# Fitting a nanobody to an acidic, aromatic surface

A surface that mixes carboxylates with aromatic rings poses two problems at once. Its charged groups need partners to replace the water they lose on binding, while its rings offer nonpolar faces to cover. This site on a DUF2262 domain-containing protein from Pseudoglutamicibacter cumminsii presented that mixture to a nanobody.

Target sequence: MNYEFHDFETLVEIPGEGQVRLILSDDLDAAYAPLSPEMTARIAEALEKAPEWLAVARQRIREEFPDGEEPELTSVCVLSEPPEPLRFGVSFWLAEDRDHGRGLQFAATETEGYTVVEYGGAEVAFY

Starting nanobody: QVQLQESGGGLVQAGGSLRLSCTVSGRTLRAFEMGWFRQAAGKGREFVAAMKRSSGSTYHTDSVKGRFTISKDSAKNTMYLQMNSLKPEDTAVYYCAHGVEYSPNNGEYFGLNWGQGTQVTVSS

Folding the sequences together gives this model.
């Protein structure tokens, strides 16, 4: 509903994942002021649709680790603000690579789906 | 990508001090913590200390609290780990990490980008 950030981050509830760290990139104007209604609404929509992009993320990770345990979502990082299209990163802890985890960046598509823009270690979520 | 260079390791007697440095260059991670991890021979890599980029707040694993201090020099894009009252148990390869995350379900920290490490050996 309304998000109150401290030090560019807050905790949010994501269905099926529990409490997850939500981060605003420090190069966004939104990181230094109360969020606009437009920014709040698009963040809320992205979090509500988490089952969709989690499925995409976990399938991508499973391509690298087909027999791996389910990855743990640790952070969601907002990387853009209006008028730019939505872009956000997600980071995961992995049993298979406890030292690096994995990360993805997503962009919203024309069909309201989510496209993987970049995949790699967890740092990818924060570029 | 992100490039990390550790320095300052060496051999020191118990009770001594060392200062580790980590210089960061290349692609920038946004609004992110930096930290130190270490790996003793035959063990997994463990969290030592971290600092939030924005506020400068620091936190340390219990075994080094009060003995190790993490700090930064933003003008030099360098992070430091001051290690005092060193013990043989502190012997390890120390790694700088640009980015520190936490897994509450597994109770562990993990780093995002790592340097090659610097050896610290504390003799009795």
């Amino acid at each position: 509903m309304n998000y109150e950030f401290h030090d560019f981050e807050t905790l949010v509830e994501i269905p099926g994942e529990g409490q997850v760290r939500l981060i605003l990139s420090d190069d966004l104007d939104a990181a230094y002021a109360p969020l606009s209604p437009e920014m709040t609404a698009r963040i809320a929509e992205a979090l509500e649709k988490a089952p969709e992009w989690l499925a995409v993320a976990r399938q991508r990770i499973r391509e690298e680790f087909p027999d791996g345990e389910e990855p743990e979502l640790t952070s969601v990082c907002v990387l853009s603000e209006p008028p730019e299209p939505l872009r956000f990163g997600v980071s995961f802890w992995l049993a298979e690579d406890r030292d690096h985890g994995r990360g993805l960046q997503f962009a919203a598509t024309e069909t309201e789906g989510y496209t993987v823009v970049e995949y790699g270690g967890a740092e990818v979520a924060f570029y | 990508q992100v490039q990390l260079q550790e320095s300052g390791g060496g051999l020191v007697q118990a009770g001594g001090s060392l200062r580790l440095s980590c210089t960061v260059s290349g692609r920038t991670l946004r609004a992110f913590e930096m930290g130190w991890f270490r790996q003793a021979a035959g063990k997994g890599r463990e969290f030592v200390a971290a600092m939030k980029r924005s506020s400068g707040s620091t936190y340390h694993t219990d075994s080094v609290k009060g003995r190790f201090t993490i700090s930064k020099d933003s003008a030099k894009n360098t992070m430091y780990l001051q290690m005092n009252s060193l013990k043989p148990e502190d012997t390890a390869v120390y790694y700088c990490a640009h980015g520190v995350e936490y897994s509450p379900n597994n109770g562990e920290y993990f780093g995002l980008n790592w340097g090659q490490g610097t050896q610290v050996t504390v003799s009795s």

All structures and binding effects here, however plausible, were computed rather than measured. Each round changed the template, meaning the best design so far. Residues are numbered sequentially along each chain, not by an antibody scheme.

## Round 1: R27L/S103Y

Predicted affinity decreased sharply with R27L/S103Y. In CDR1, R27 had formed a salt bridge with target E118 and rested against Y127, whereas leucine found no lasting partner. In CDR3, tyrosine lay against target E72 and W93 but lost the serine's hydrogen bond to E72. Either change could have caused the decline.

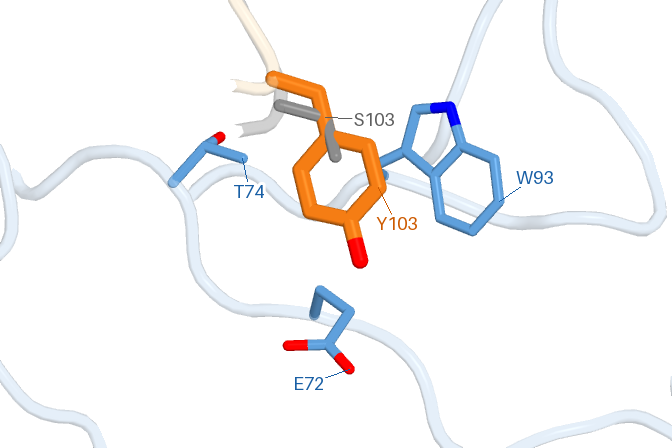
S103Y is shown with the old side chain in gray, the new one in orange, and target E72, T74 and W93 in blue. Only one of the repeated predictions is pictured each time, with dashes for its possible hydrogen bonds; a bond that most other predictions lack is treated as absent in the text.

## Round 2: F110S

F110S ranked far lower. The CDR3 phenylalanine had nestled against target T74, W93 and H100, while serine only grazed R98. A small polar group probably left the ring's space unfilled.

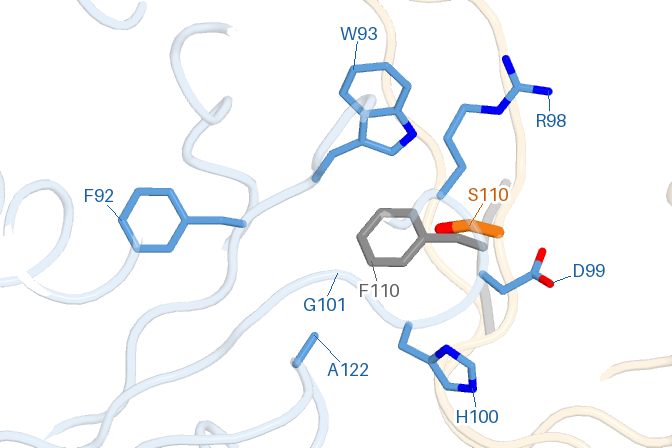
F110S is shown amid target F92, W93, R98 and H100.

## Round 3: G107N

G107N was computed to be favorable and entered the template. Neither residue at this CDR3 position held a persistent contact with the target. Binder K52 no longer sat near the like-charged target R21, but the contacts gave no direct explanation for the gain.

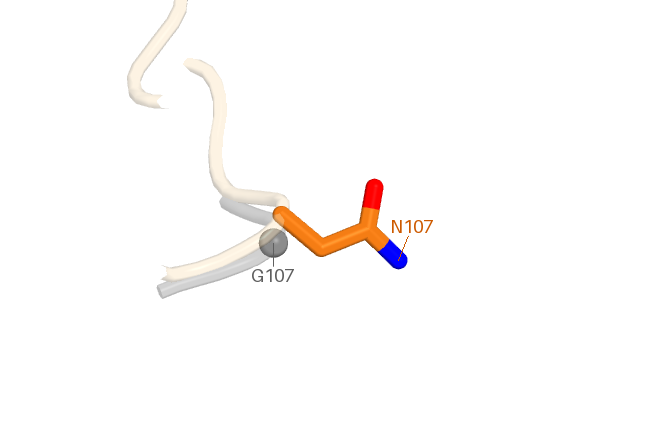
G107N appears with no target residue close enough to draw.

## Round 4: R53V

R53V left predicted affinity essentially unchanged and was not kept. Valine gave up the CDR2 arginine's salt bridge to target D26 and added no contact of its own. That bridge may have repaid little more than the cost of stripping water from its charges.

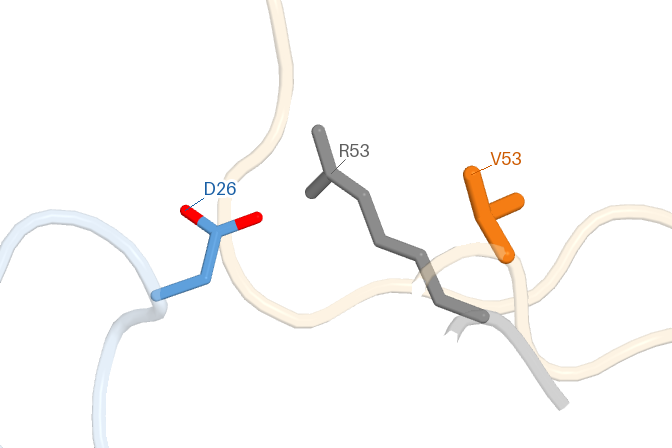
R53V is shown beside target D26.

## Round 5: F32W

With F32W, the design ranked about level, and the template stayed as it was. The CDR1 phenylalanine had touched target I23 and F126, while tryptophan settled against nothing. Binder L29 gained contact with target F126, perhaps compensating.

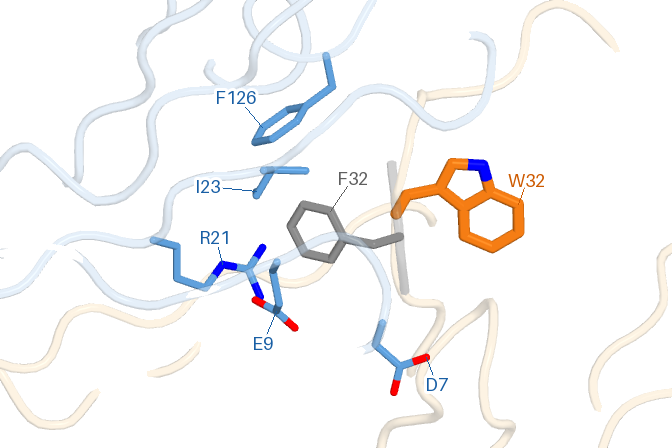
F32W is shown near target R21, I23 and F126.

## Round 6: N106I/E108D

The modelled interaction got much weaker with N106I/E108D. Isoleucine still met target W93 but could not reproduce the asparagine's hydrogen bond to E72. Aspartate, one carbon shorter than glutamate, lost the salt bridge to target R98 along with the hydrogen bond and packing to W93. The nanobody also shifted on the target, and the two CDR3 changes could not be judged separately.

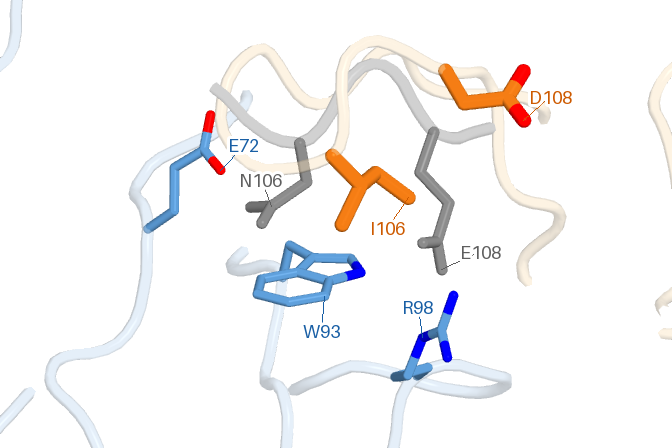
N106I/E108D is shown with target E72, W93 and R98.

## Round 7: G111A

G111A increased predicted affinity and joined G107N in the template. Glycine had only brushed target D99 and H100, whereas alanine formed a backbone-to-backbone hydrogen bond with D99. A methyl group restricts the shapes a backbone can adopt, so it may have steadied CDR3 in a suitable position.

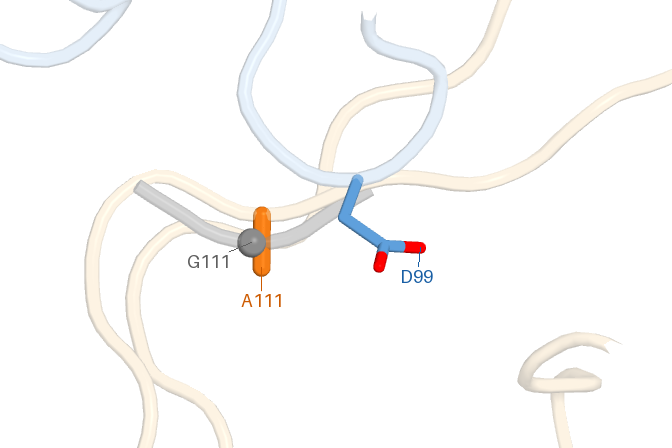
G111A is shown next to target D99.

## Round 8: F32W

Tried on the updated template, F32W ranked far lower. The ring traded target I23 and F126 for F8 and D26, while binder R27 and R30 lost backbone hydrogen bonds to target Y127 and D26, respectively. The R27 bond had appeared only with G111A, so this arrangement of CDR1 may have been less able to accommodate tryptophan than the earlier one.

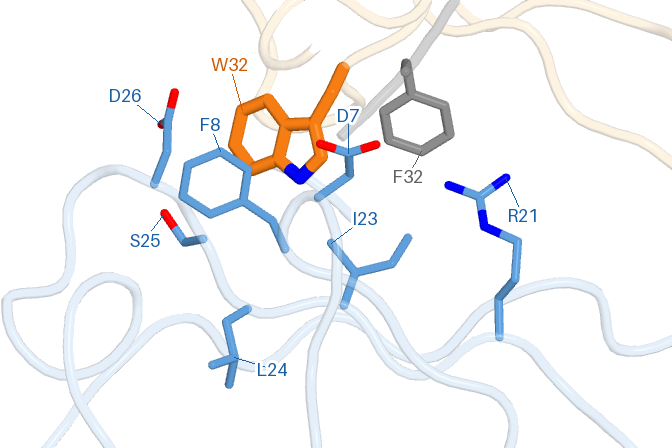
F32W is shown among target F8, I23 and D26.

## Round 9: E101A

E101A was computed to be strongly unfavorable. The CDR3 glutamate had paired with target R21 and hydrogen-bonded to S75 and S91, while alanine scarcely reached R21. Even on an acidic target, a carboxylate apparently suited this local cluster of a positive charge and hydroxyl groups.

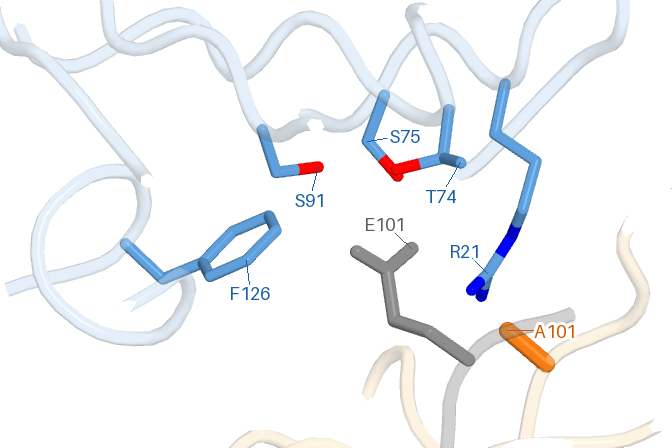
E101A is shown with target R21, S75 and S91.

## Round 10: L112A

L112A caused a large decrease in predicted affinity. The CDR3 leucine had lain across the target's helical residues A122, E123 and F126. Alanine retained the first two but fell short of F126, suggesting that reaching the ring mattered. Binder R27 also switched salt-bridge partners, from target D26 and D27 to E118.

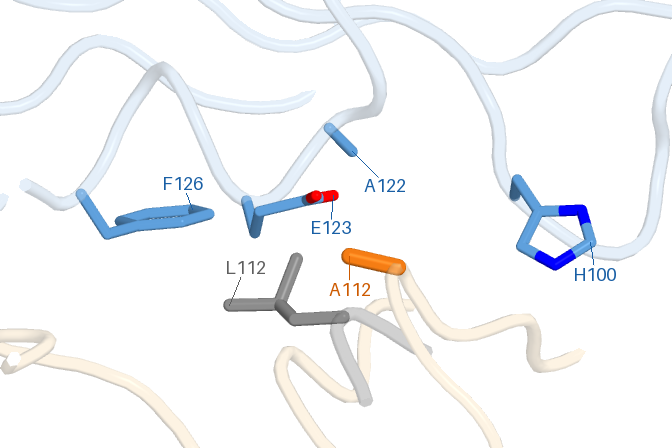
L112A is shown beside target A122, E123 and F126.

## Round 11: N105L

The modelled interaction held steady with N105L, which was not adopted. Leucine preserved the packing and backbone hydrogen bond with target E72, losing only the side-chain bond. That bond seemed dispensable.

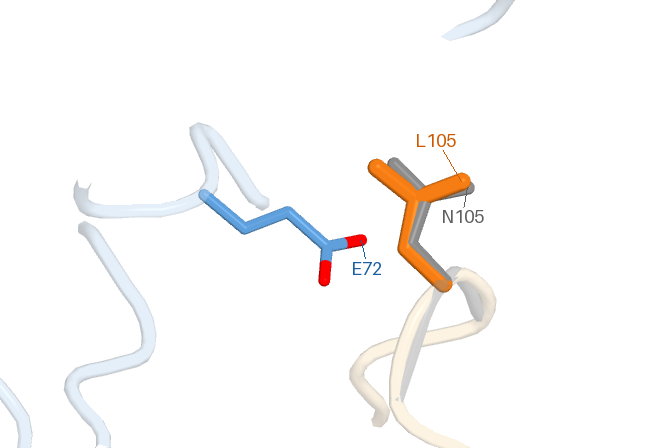
N105L is shown alongside target E72.

## Round 12: S54T

S54T ranked about the same, so serine stayed. Both CDR2 residues touched target D7 and hydrogen-bonded to it. Threonine retained the hydroxyl, and its extra methyl found no new partner.

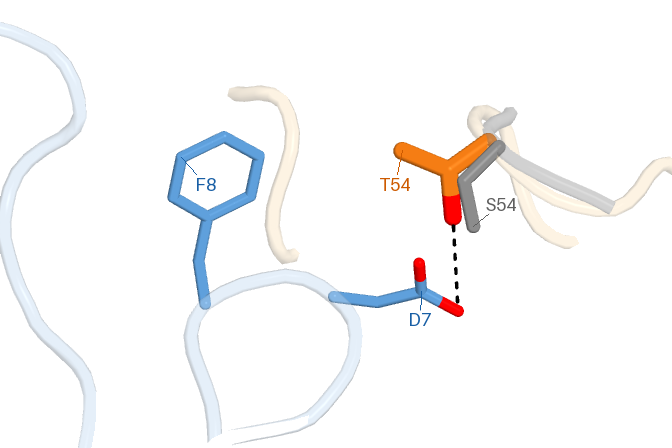
S54T is shown near target D7 and F8.

## Round 13: F110V

F110V made the modelled interaction much weaker. In this template, the ring was surrounded by target T74, F92, W93, D99, H100, G101 and A122. Valine maintained contact with none of them, suggesting that hydrophobicity without reach was insufficient.

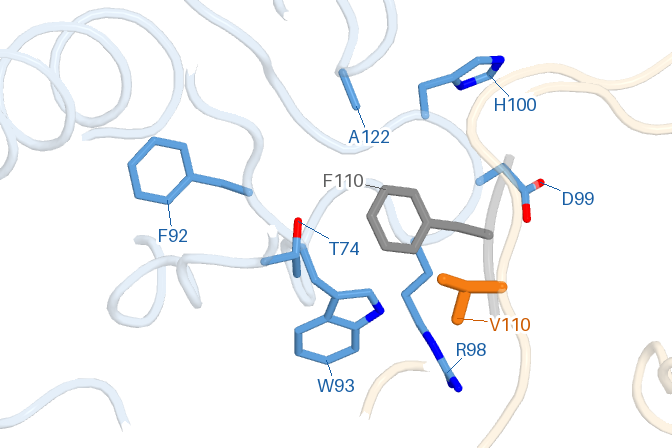
F110V is shown amid target T74, F92, W93 and H100.

## Round 14: A111R

Predicted affinity decreased steeply with A111R. Although arginine might seem a natural partner for target D99, it only skimmed D99 and H100, and the backbone hydrogen bond disappeared. The long side chain probably fitted poorly where the two backbones met.

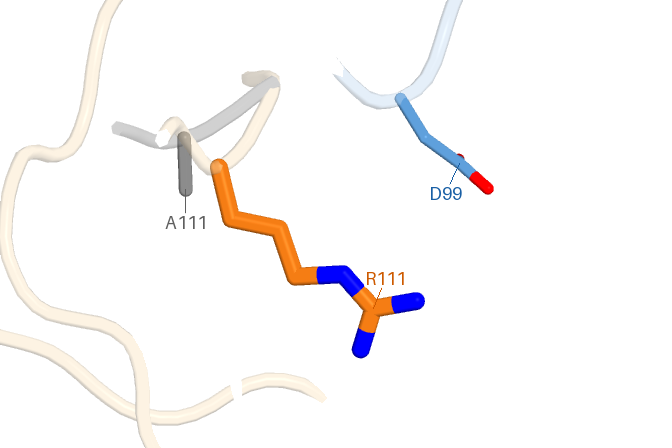
A111R is shown beside target D99.

## Round 15: L29F/S103A

L29F/S103A was computed to be roughly neutral and was not carried forward. Binder position 29 moved from target F126 and Y127 to I23, S25, D26 and C77. Alanine at 103 rested on target E72 and W93 without the serine's hydrogen bond. Binder N106 gained a backbone hydrogen bond to target E72 while binder A111 lost its bond to D99, so gains and losses may have cancelled.

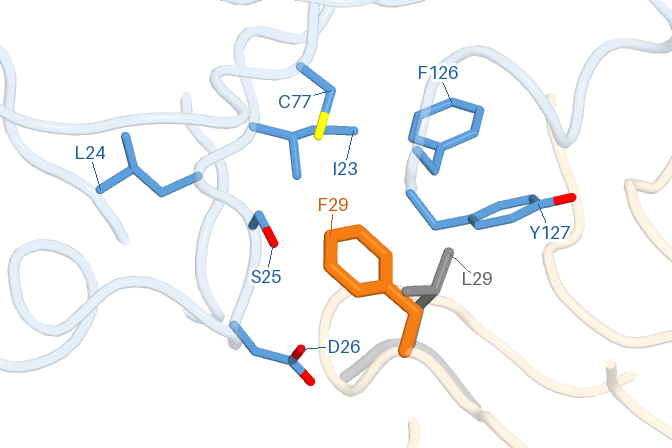
L29F is shown with target I23, D26, C77, F126 and Y127.

## Round 16: L112Y

L112Y ranked far below the template. Tyrosine met the same target residues as leucine: A122, E123 and F126. However, binder F110 lost its packing against target D99 and H100, hinting that the bulkier residue disturbed its neighbor's fit.

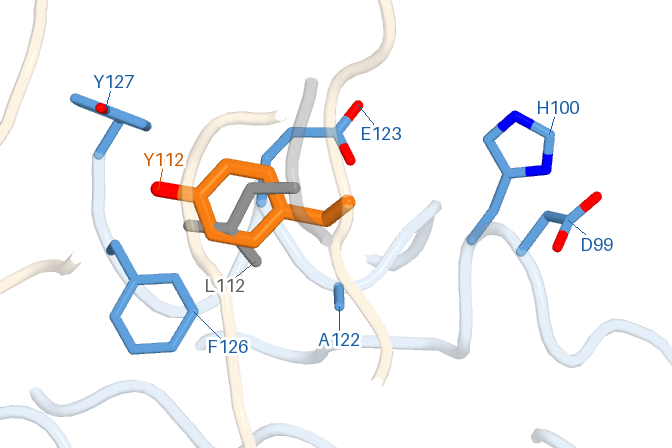
L112Y is shown near target H100, A122, E123 and F126.

## Round 17: F32L/S103A

The modelled interaction got stronger with F32L/S103A, and both changes entered the template. Leucine kept contact with target F126 but let go of I23, while alanine again sat against target E72 and W93. Nearby in CDR1, binder E33 gained a salt bridge with target R21, which may have helped. Neither change was tried alone, so the credit belonged to the pair.

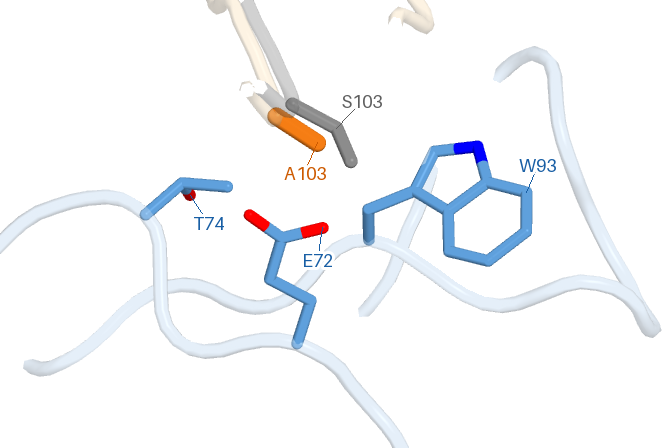
S103A is shown with target E72, T74 and W93.

## Round 18: F110I

F110I decreased predicted affinity. Isoleucine reached only target W93, giving up T74, F92, D99, H100 and G101. As with serine and valine, the likely problem was the loss of a broad, flat ring.

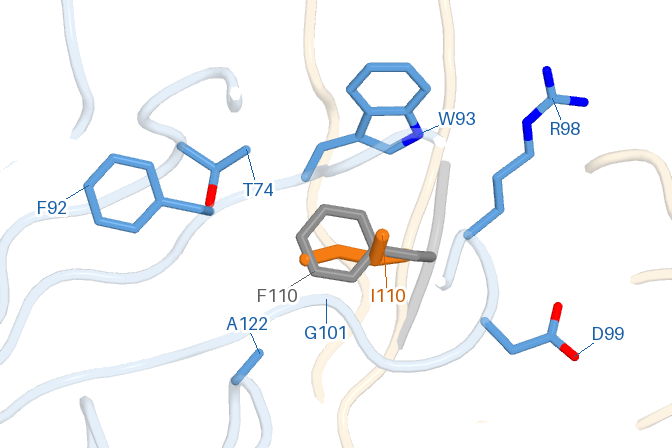
F110I is shown among target T74, F92, W93 and D99.

## The final design: F32L/S103A/G107N/G111A

The best design came from round 17 and ranked far higher than the starting nanobody, with a confidently predicted interface.

Final sequence: QVQLQESGGGLVQAGGSLRLSCTVSGRTLRALEMGWFRQAAGKGREFVAAMKRSSGSTYHTDSVKGRFTISKDSAKNTMYLQMNSLKPEDTAVYYCAHGVEYAPNNNEYFALNWGQGTQVTVSS

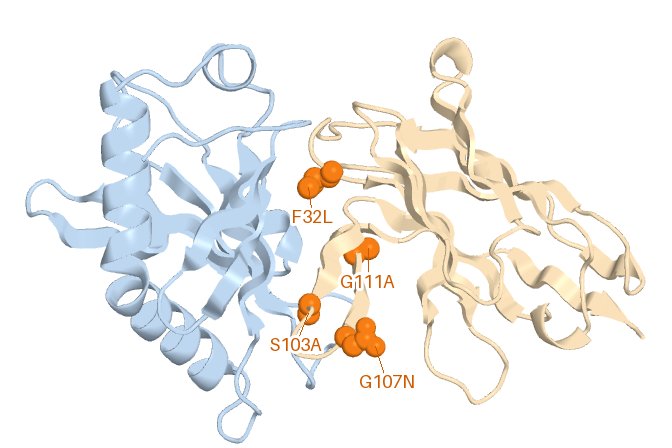
The final complex shows the target in pale blue and the binder in pale orange, with the side chains of F32L/S103A/G107N/G111A as orange spheres.

## What this target wants from a binder

The predictions favored an interface carried by CDR3. Its clearest needs were phenylalanine at 110 against target W93 and its neighbors, glutamate at 101 facing target R21, S75 and S91, and leucine at 112 reaching target F126. Alanine suited position 111, beside the backbone of target D99, and asparagine was preferred to glycine at 107 for unclear reasons. Leucine at 32 and alanine at 103 were favored together.

The changes to avoid, by these predictions, were shrinking binder positions 101, 110 or 112, placing bulky residues at 111 or 112, and using tryptophan at 32, which was neutral at best. Binder R27, N106 and E108 seemed worth preserving, though that evidence came only from paired changes. Positions 53, 54 and 105 tolerated the substitutions tried, even where a salt bridge or hydrogen bond was lost.